# Nanobody recognition of a Chloroflexota cyclase

The target is a cyclase from Chloroflexota.

Target sequence: MEAGTMAHQFVPHTVDDYDRWRAAYDDHLPTRQEYGLKELGVHRGADNSNDITIVFEAESLERVMAFAESSDLKEAMIAAGVQGMPDIWFTD

Starting nanobody, numbered sequentially along the chain: QVQLQESGGGLVQAGGSLRLSCAASGSSIKDYNVGWYRQAPGKQRELLASITSWGLRAYADSVKDRFTISRDNAKNTVYLQINSLKPEDTAVYYCNSRKKDDLGRLHSYWGQGTQVTVSS

Co-folded model of the target and the binder:
């Protein structure tokens, strides 16, 4: 049955300042909801607490990729002080 | 509008590597998000990797340790490096470019594909 299959997206990235990142991330919630993304977790690295991995869930790979390719995500990463250009990955 | 031509496929032994190219013409690829897909006979086309116009890369978990997407805007080309190939990687590999216009409409273009065949 395909109807209950969810897609997941993993966004590992390093940030300048966790508190700046957290504020920007929280402010971005309405936009994430428009794409249908549900936060499953925000994980801070044991060796570096500014290494963040976010796990998102969505109804489909199409929704995950719409967000991943959006200018909304691009601008959110800039505002949040994400260092460099992270690689992300997905499952479905 | 952009036209895409994939190349770099072929017959390769398990464990081998290939570099696939998605060469664009008619328009610059720099403004497009590009994805690499594959389709084996009787299967649905599956997304393997994508790269946005601004450089963000996404990978299917099943290939993230073996496949690398990159873009070279000066050559108007997007690449997929595919390493540690297995017989189950046998498929036609396609690139797709996509871009929204000023009215928010998505424009999407497919190449014709390149065959990758992995023998054991």

Every structure and binding outcome described here is computed rather than measured.

## CDR2 and the target's Pro86 loop

Trial 1, Gly55Met/Leu56Thr/Tyr59Trp, gives a poorer predicted binder than the starting design, which remains the reference. Leu56 lies against the target's Met85, Pro86 and Ile88, whereas threonine reaches only Ile88. Met55 still just grazes the target, and Trp59 preserves the backbone hydrogen bonds to target Ile88 and Phe90, so lost hydrophobic contact at 56 is the likeliest cause.

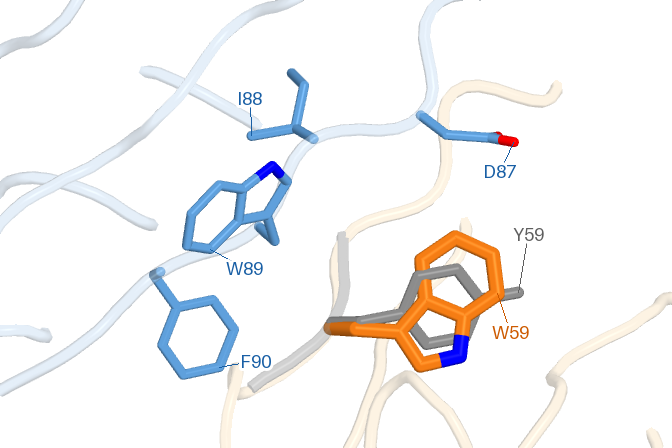
Tyr59Trp beside target Asp87, Ile88, Trp89 and Phe90, with the old side chain gray, the new one orange and the target blue. These views use one predicted model apiece and draw its polar contacts as dashes; the text counts only contacts that most of the models share.

In trial 2, Ser50Thr/Leu56Asp/Tyr59Gln is predicted to bind far more weakly, and the complex cannot be modelled reliably. Aspartate would bring a charge to the nonpolar patch that Leu56 covers, a plausible penalty, though the other substitutions may contribute.

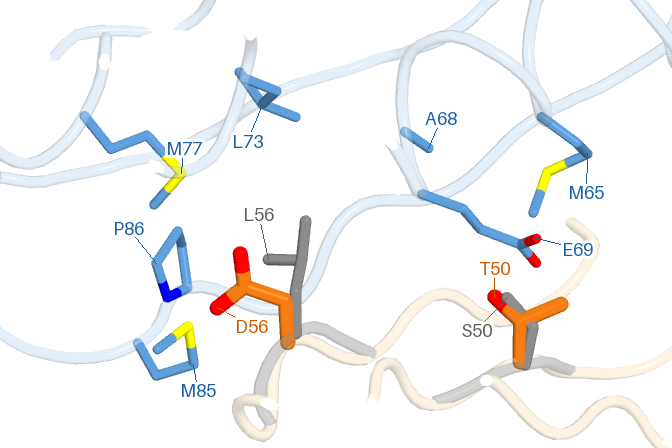
Leu56Asp and Ser50Thr, overlaid on the reference pose near target Met65, Glu69, Met85 and Pro86.

## The salt bridges and the helical face

Trial 3, Arg57Tyr/Arg98Tyr, is far inferior by the score and yields no dependable structure. The binder's Arg57 forms a salt bridge with target Asp87, and Arg98 forms another with target Glu69. Losing both may be too costly in this sequence, but the trial cannot judge either substitution alone.

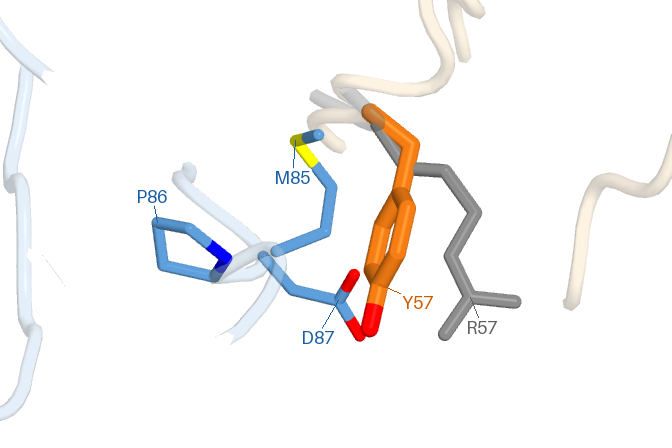
Arg57Tyr, overlaid on the reference pose beside target Met85, Pro86 and Asp87.

Asn33Phe/Trp54Phe, trial 4, is a poorer predicted binder. Phe33 adds contacts with target Met65 and Ala68, while Phe54 keeps target Lys74 and Met85 but exchanges Met77 for Leu73. Neighbouring contacts rearrange, and the binder's Thr52 leaves target Glu69. The new contacts may not make up for a smaller ring at 54 or crowding at 33.

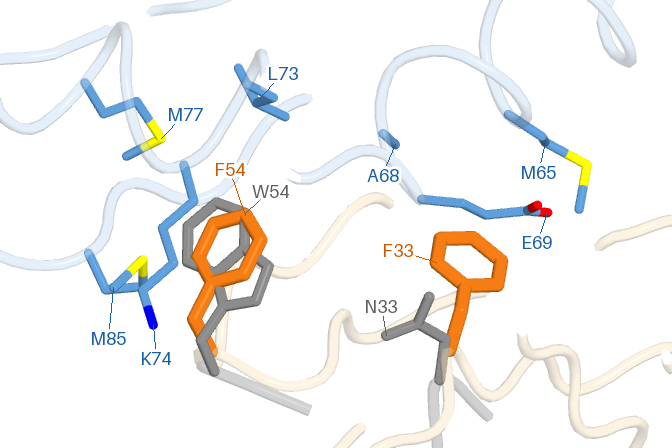
Trp54Phe and Asn33Phe among target Met65, Glu69, Leu73, Lys74, Met77 and Met85.

With Arg57Tyr/Lys99Tyr/Lys100Glu, trial 5 is predicted to bind more tightly and becomes the reference. Tyr57 replaces the salt bridge to target Asp87 with a hydrogen bond and also meets target Met85, while the binder's Leu56 gains target Ala68 and Met77. Better packing may explain the gain. Positions 99 and 100 make no lasting contact, though their shift toward negative charge could also matter.

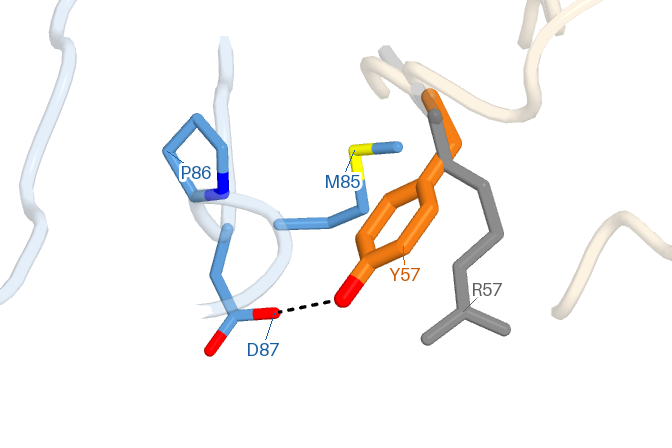
Arg57Tyr beside target Met85, Pro86 and Asp87.

## The aromatic residues of CDR2 and their neighbours

Trial 6, Gly55Arg/Leu56Tyr/Tyr57Val/Arg98Leu, produces a far poorer predicted binder whose placement is uncertain. It removes the side chains that bond to target Asp87 and Glu69 and adds bulk beside target Met85. Any of these changes could be responsible.

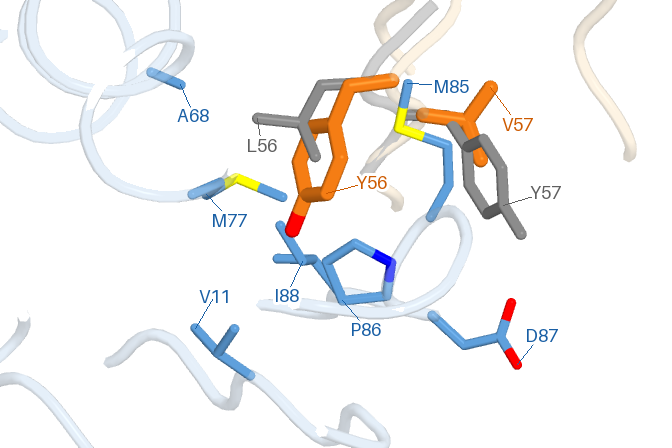
Leu56Tyr and Tyr57Val, overlaid on the reference pose near target Met77, Met85, Asp87 and Ile88.

For Trp54Asn/Tyr59Leu, trial 7, predicted binding is far weaker, and no trustworthy complex emerges. Small, polar asparagine is unlikely to replace an indole that spans target Lys74, Met77 and Met85. Tyr59 bonds through its backbone, so leucine's effect is harder to infer.

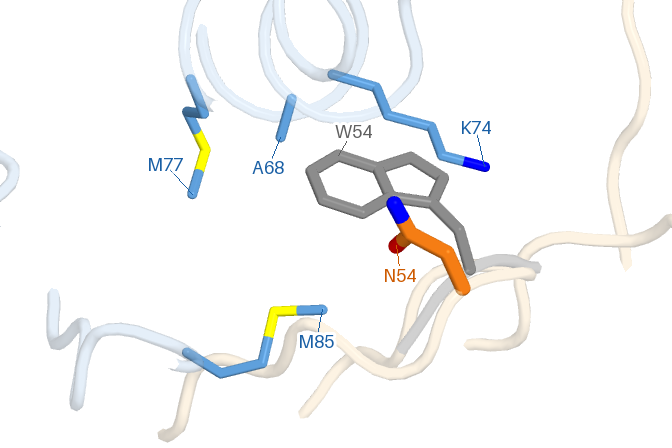
Trp54Asn, overlaid on the reference pose beside target Ala68, Lys74, Met77 and Met85.

Trial 8, Lys30Glu/Tyr57Arg/Tyr99Lys/Arg105Glu, is about level by the score, and the reference stands. Arg57 regains its salt bridge to target Asp87 but gives up Met85. The binder's Asn33 and Ser50 gain hydrogen bonds to target Glu69, while Trp54 and Leu56 lose some packing. These effects may cancel; the other substituted positions have no consistent partner.

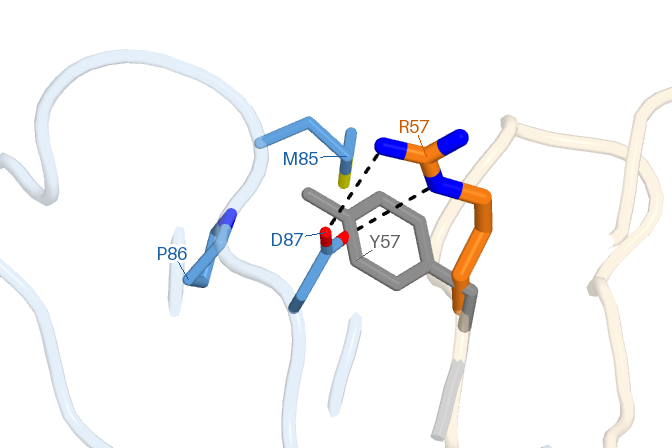
Tyr57Arg beside target Met85, Pro86 and Asp87.

In trial 9, Asn33Lys/Ala58Ile is a far poorer predicted binder, with no reliable binding geometry. Lysine might seem suited to target Glu69, which Asn33 touches. However, the binder's Ala58 fits against target Ile88 and Phe90, right beside the paired backbones, and a branched isoleucine could force them apart.

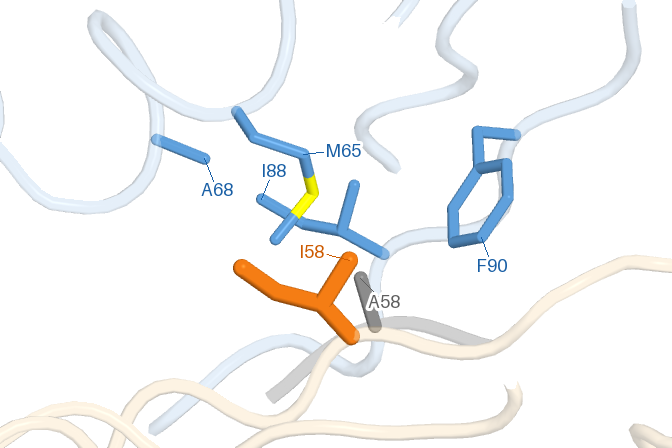
Ala58Ile among target Met65, Ala68, Ile88 and Phe90.

Tyr32Leu/Tyr57Arg/Tyr99Lys, trial 10, is inferior by the score. Arg57 again trades target Met85 for the Asp87 salt bridge, and the binder's Leu56 loses target Ala68 and Met77. Positions 32 and 99 hold no stable contacts. Trial 8 makes the same reversions at no net cost, which suggests that its added glutamates compensate, although Leu32 also distinguishes the two.

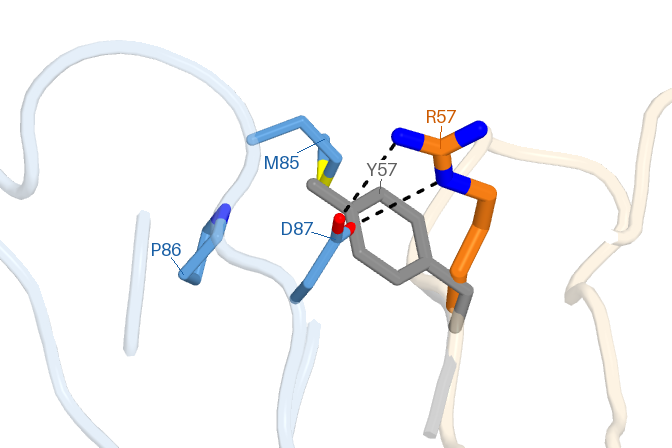
Tyr57Arg with the target loop residues Met85, Pro86 and Asp87.

## CDR1, CDR3 and the surface around target Glu69

Trial 11, Ile29Asp/Arg98Tyr, is a better predicted binder and takes over as the reference. Position 98 gives up its salt bridge to target Glu69 and rests against target Glu62. The binder's Ser53 now hydrogen-bonds to Glu69, Thr52 reaches target Ala68, and Asn33 bonds to the backbone of target Met65. Asp29 has no regular partner. Both tyrosines of trial 3 are now present, so their effect apparently depends on the residues at 29, 99 or 100.

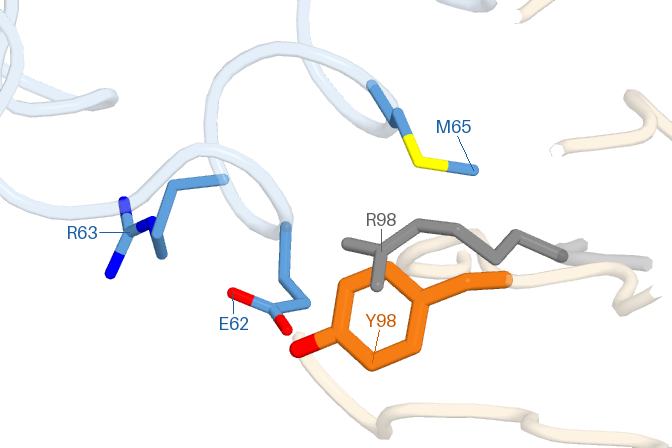
Arg98Tyr near target Glu62, Arg63 and Met65, with the earlier binder overlaid on the new pose.

Ser28Asp/His107Tyr leaves predicted binding essentially unchanged in trial 12 and is not carried forward. Neither position engages the target consistently, before or after substitution.

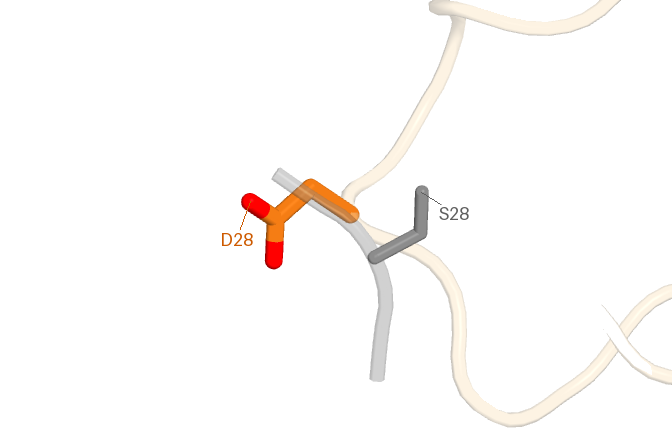
Ser28Asp, with no target residue near enough to draw.

In trial 13, Ser53Asn/Leu56Gln is predicted to bind far more weakly and cannot be placed with confidence. Asparagine may disturb the hydrogen bonds between Ser53 and target Glu69. Glutamine puts a polar amide where leucine meets target Met77, Met85, Pro86 and Ile88, echoing the polar replacements of trials 1 and 2.

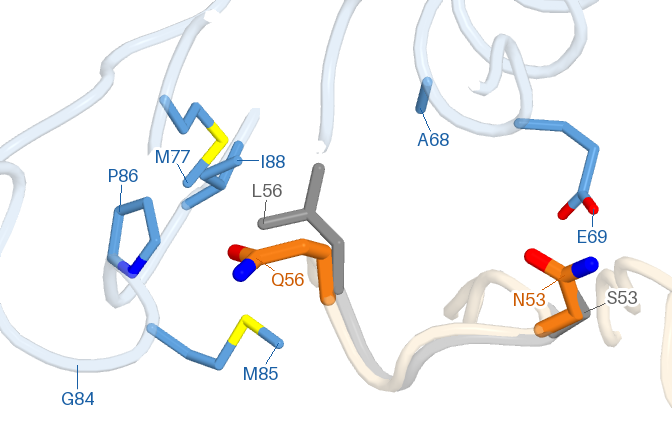
Leu56Gln and Ser53Asn, overlaid on the reference pose near target Glu69, Met77, Met85 and Ile88.

Trial 14, Tyr32Gly/Thr52Arg/Leu56Phe, is far inferior by the score, and its pose is unresolved. The binder's Thr52 sits against target Ala68 and Glu69, probably with little room for arginine. Phenylalanine keeps position 56 hydrophobic but changes its shape, and glycine may loosen CDR1.

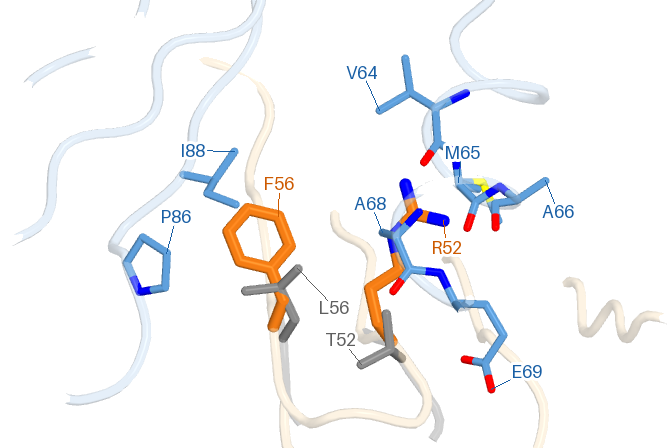
Leu56Phe and Thr52Arg, overlaid on the reference pose near target Met65, Ala68, Glu69 and Ile88.

Trp54Tyr/Tyr99Leu, trial 15, gives a far poorer predicted binder without a credible complex. In the reference, Trp54 hydrogen-bonds to the backbone of target Ala68 and nestles among target Leu73, Lys74, Met77 and Met85. Since Tyr99 has no persistent contact, the likelier explanation is that tyrosine cannot reproduce the indole's fit.

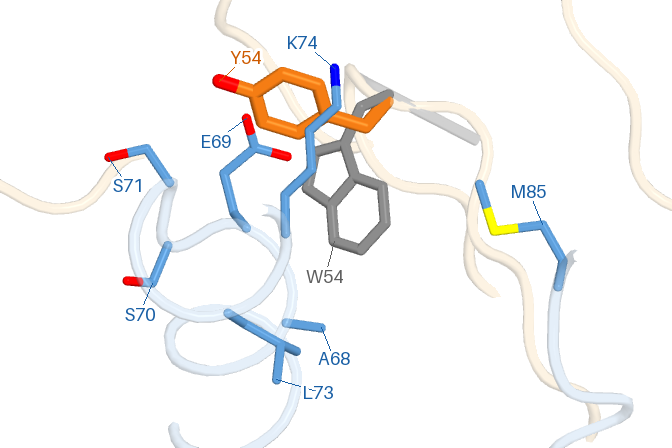
Trp54Tyr, overlaid on the reference pose among target Ala68, Leu73, Lys74 and Met85.

With Tyr32Leu/Leu103Asp/His107Tyr/Ser108Asp, trial 16 is superior by the score and becomes the reference. None of the new side chains contacts the target steadily. The binder's Glu100 gains a backbone hydrogen bond to target Ser70, while Asn33 loses its bond to target Met65. These contacts do not clearly explain the gain; altered charge or CDR3 conformation might.

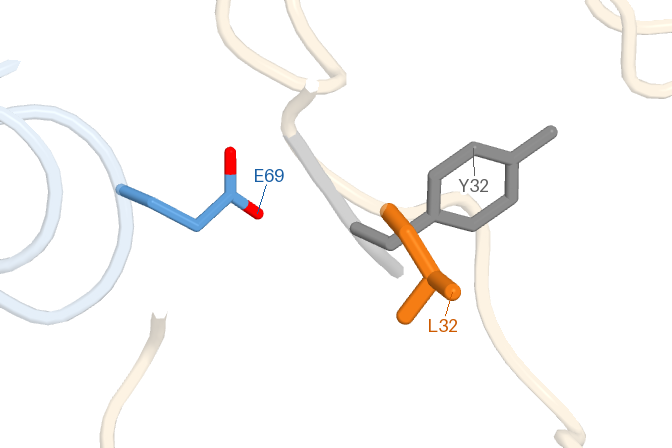
Tyr32Leu near target Glu69.

## The backbone pairing at target Ile88 and Phe90

Trial 17, Gly35Phe/Tyr59Ile, is predicted to bind far more weakly, with no well-defined pose. The binder's Gly35 only skims target Met65, but a phenyl ring there could clash with the target or within the nanobody. Isoleucine can in principle keep the backbone bonds of position 59, so its share is unclear.

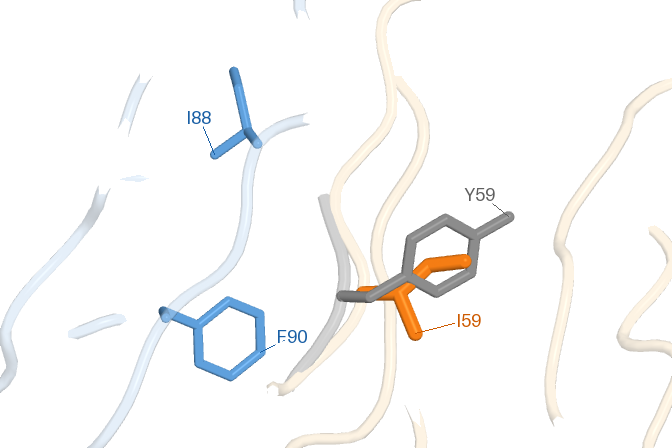
Tyr59Ile, overlaid on the reference pose beside target Ile88 and Phe90.

Ser53Gln/Gly55Val/Tyr59Val/Asn96Ile, trial 18, is a far poorer predicted binder of uncertain orientation. Glutamine may be too long to bond to target Glu69 as Ser53 does, and valine at 55 may strain the CDR2 turn. The substitutions at 59, on the paired strand, and at 96, near target Met65, cannot be separated from these.

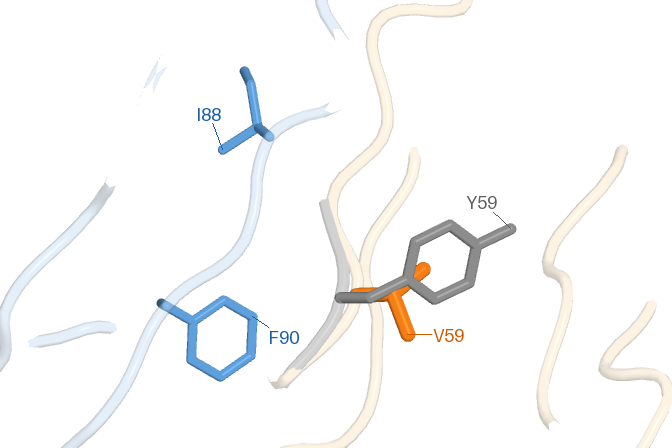
Tyr59Val, overlaid on the reference pose beside target Ile88 and Phe90.

## The interface as a whole

The best design comes from trial 16 and is a far better predicted binder than the start, with a confidently modelled interface. It carries Ile29Asp/Tyr32Leu/Arg57Tyr/Arg98Tyr/Lys99Tyr/Lys100Glu/Leu103Asp/His107Tyr/Ser108Asp.

Final sequence: QVQLQESGGGLVQAGGSLRLSCAASGSSDKDLNVGWYRQAPGKQRELLASITSWGLYAYADSVKDRFTISRDNAKNTVYLQINSLKPEDTAVYYCNSYYEDDDGRLYDYWGQGTQVTVSS

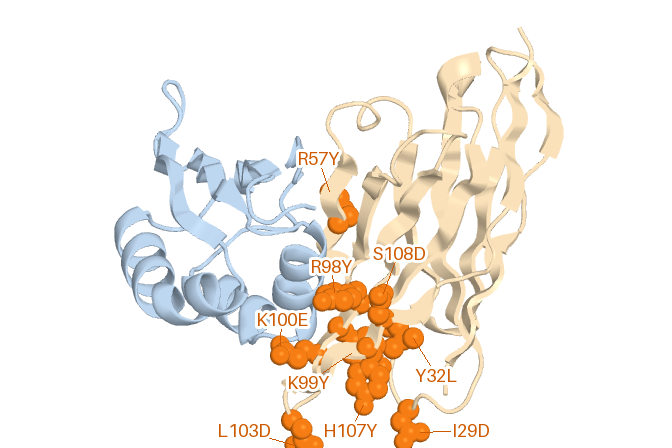
The final complex, with the target pale blue, the binder pale orange and side chains that differ from the start as orange spheres.

The predictions favor an interface built on CDR2 and the adjoining framework. The backbones of binder Tyr59 and Asp61 pair with the target at Ile88 and Phe90, supported by a small Ala58 and a hydrophobic Leu47. Tryptophan at 54 and leucine at 56 cover the nonpolar patch around target Met85. Compact Thr52 and Ser53 suit target Glu69, and position 57 favors a partner for target Asp87, with tyrosine perhaps preferable to arginine.

CDR3 completes the modelled surface: Tyr98 meets target Glu62 and Ala66, Tyr99 meets target Glu69, and Glu100 bonds to target Tyr35 and Ser70, despite lying near target Glu34. Every improvement also makes the binder more negative away from the CDR2 core, although trials 8 and 12 show that added acid is no guarantee.

The predictions disfavor smaller residues at 54, polar or aromatic residues at 56, added bulk at 35, 52, 53, 55 or 58, and replacement of Tyr59. Each of these warnings is an inference from substitutions made in combination.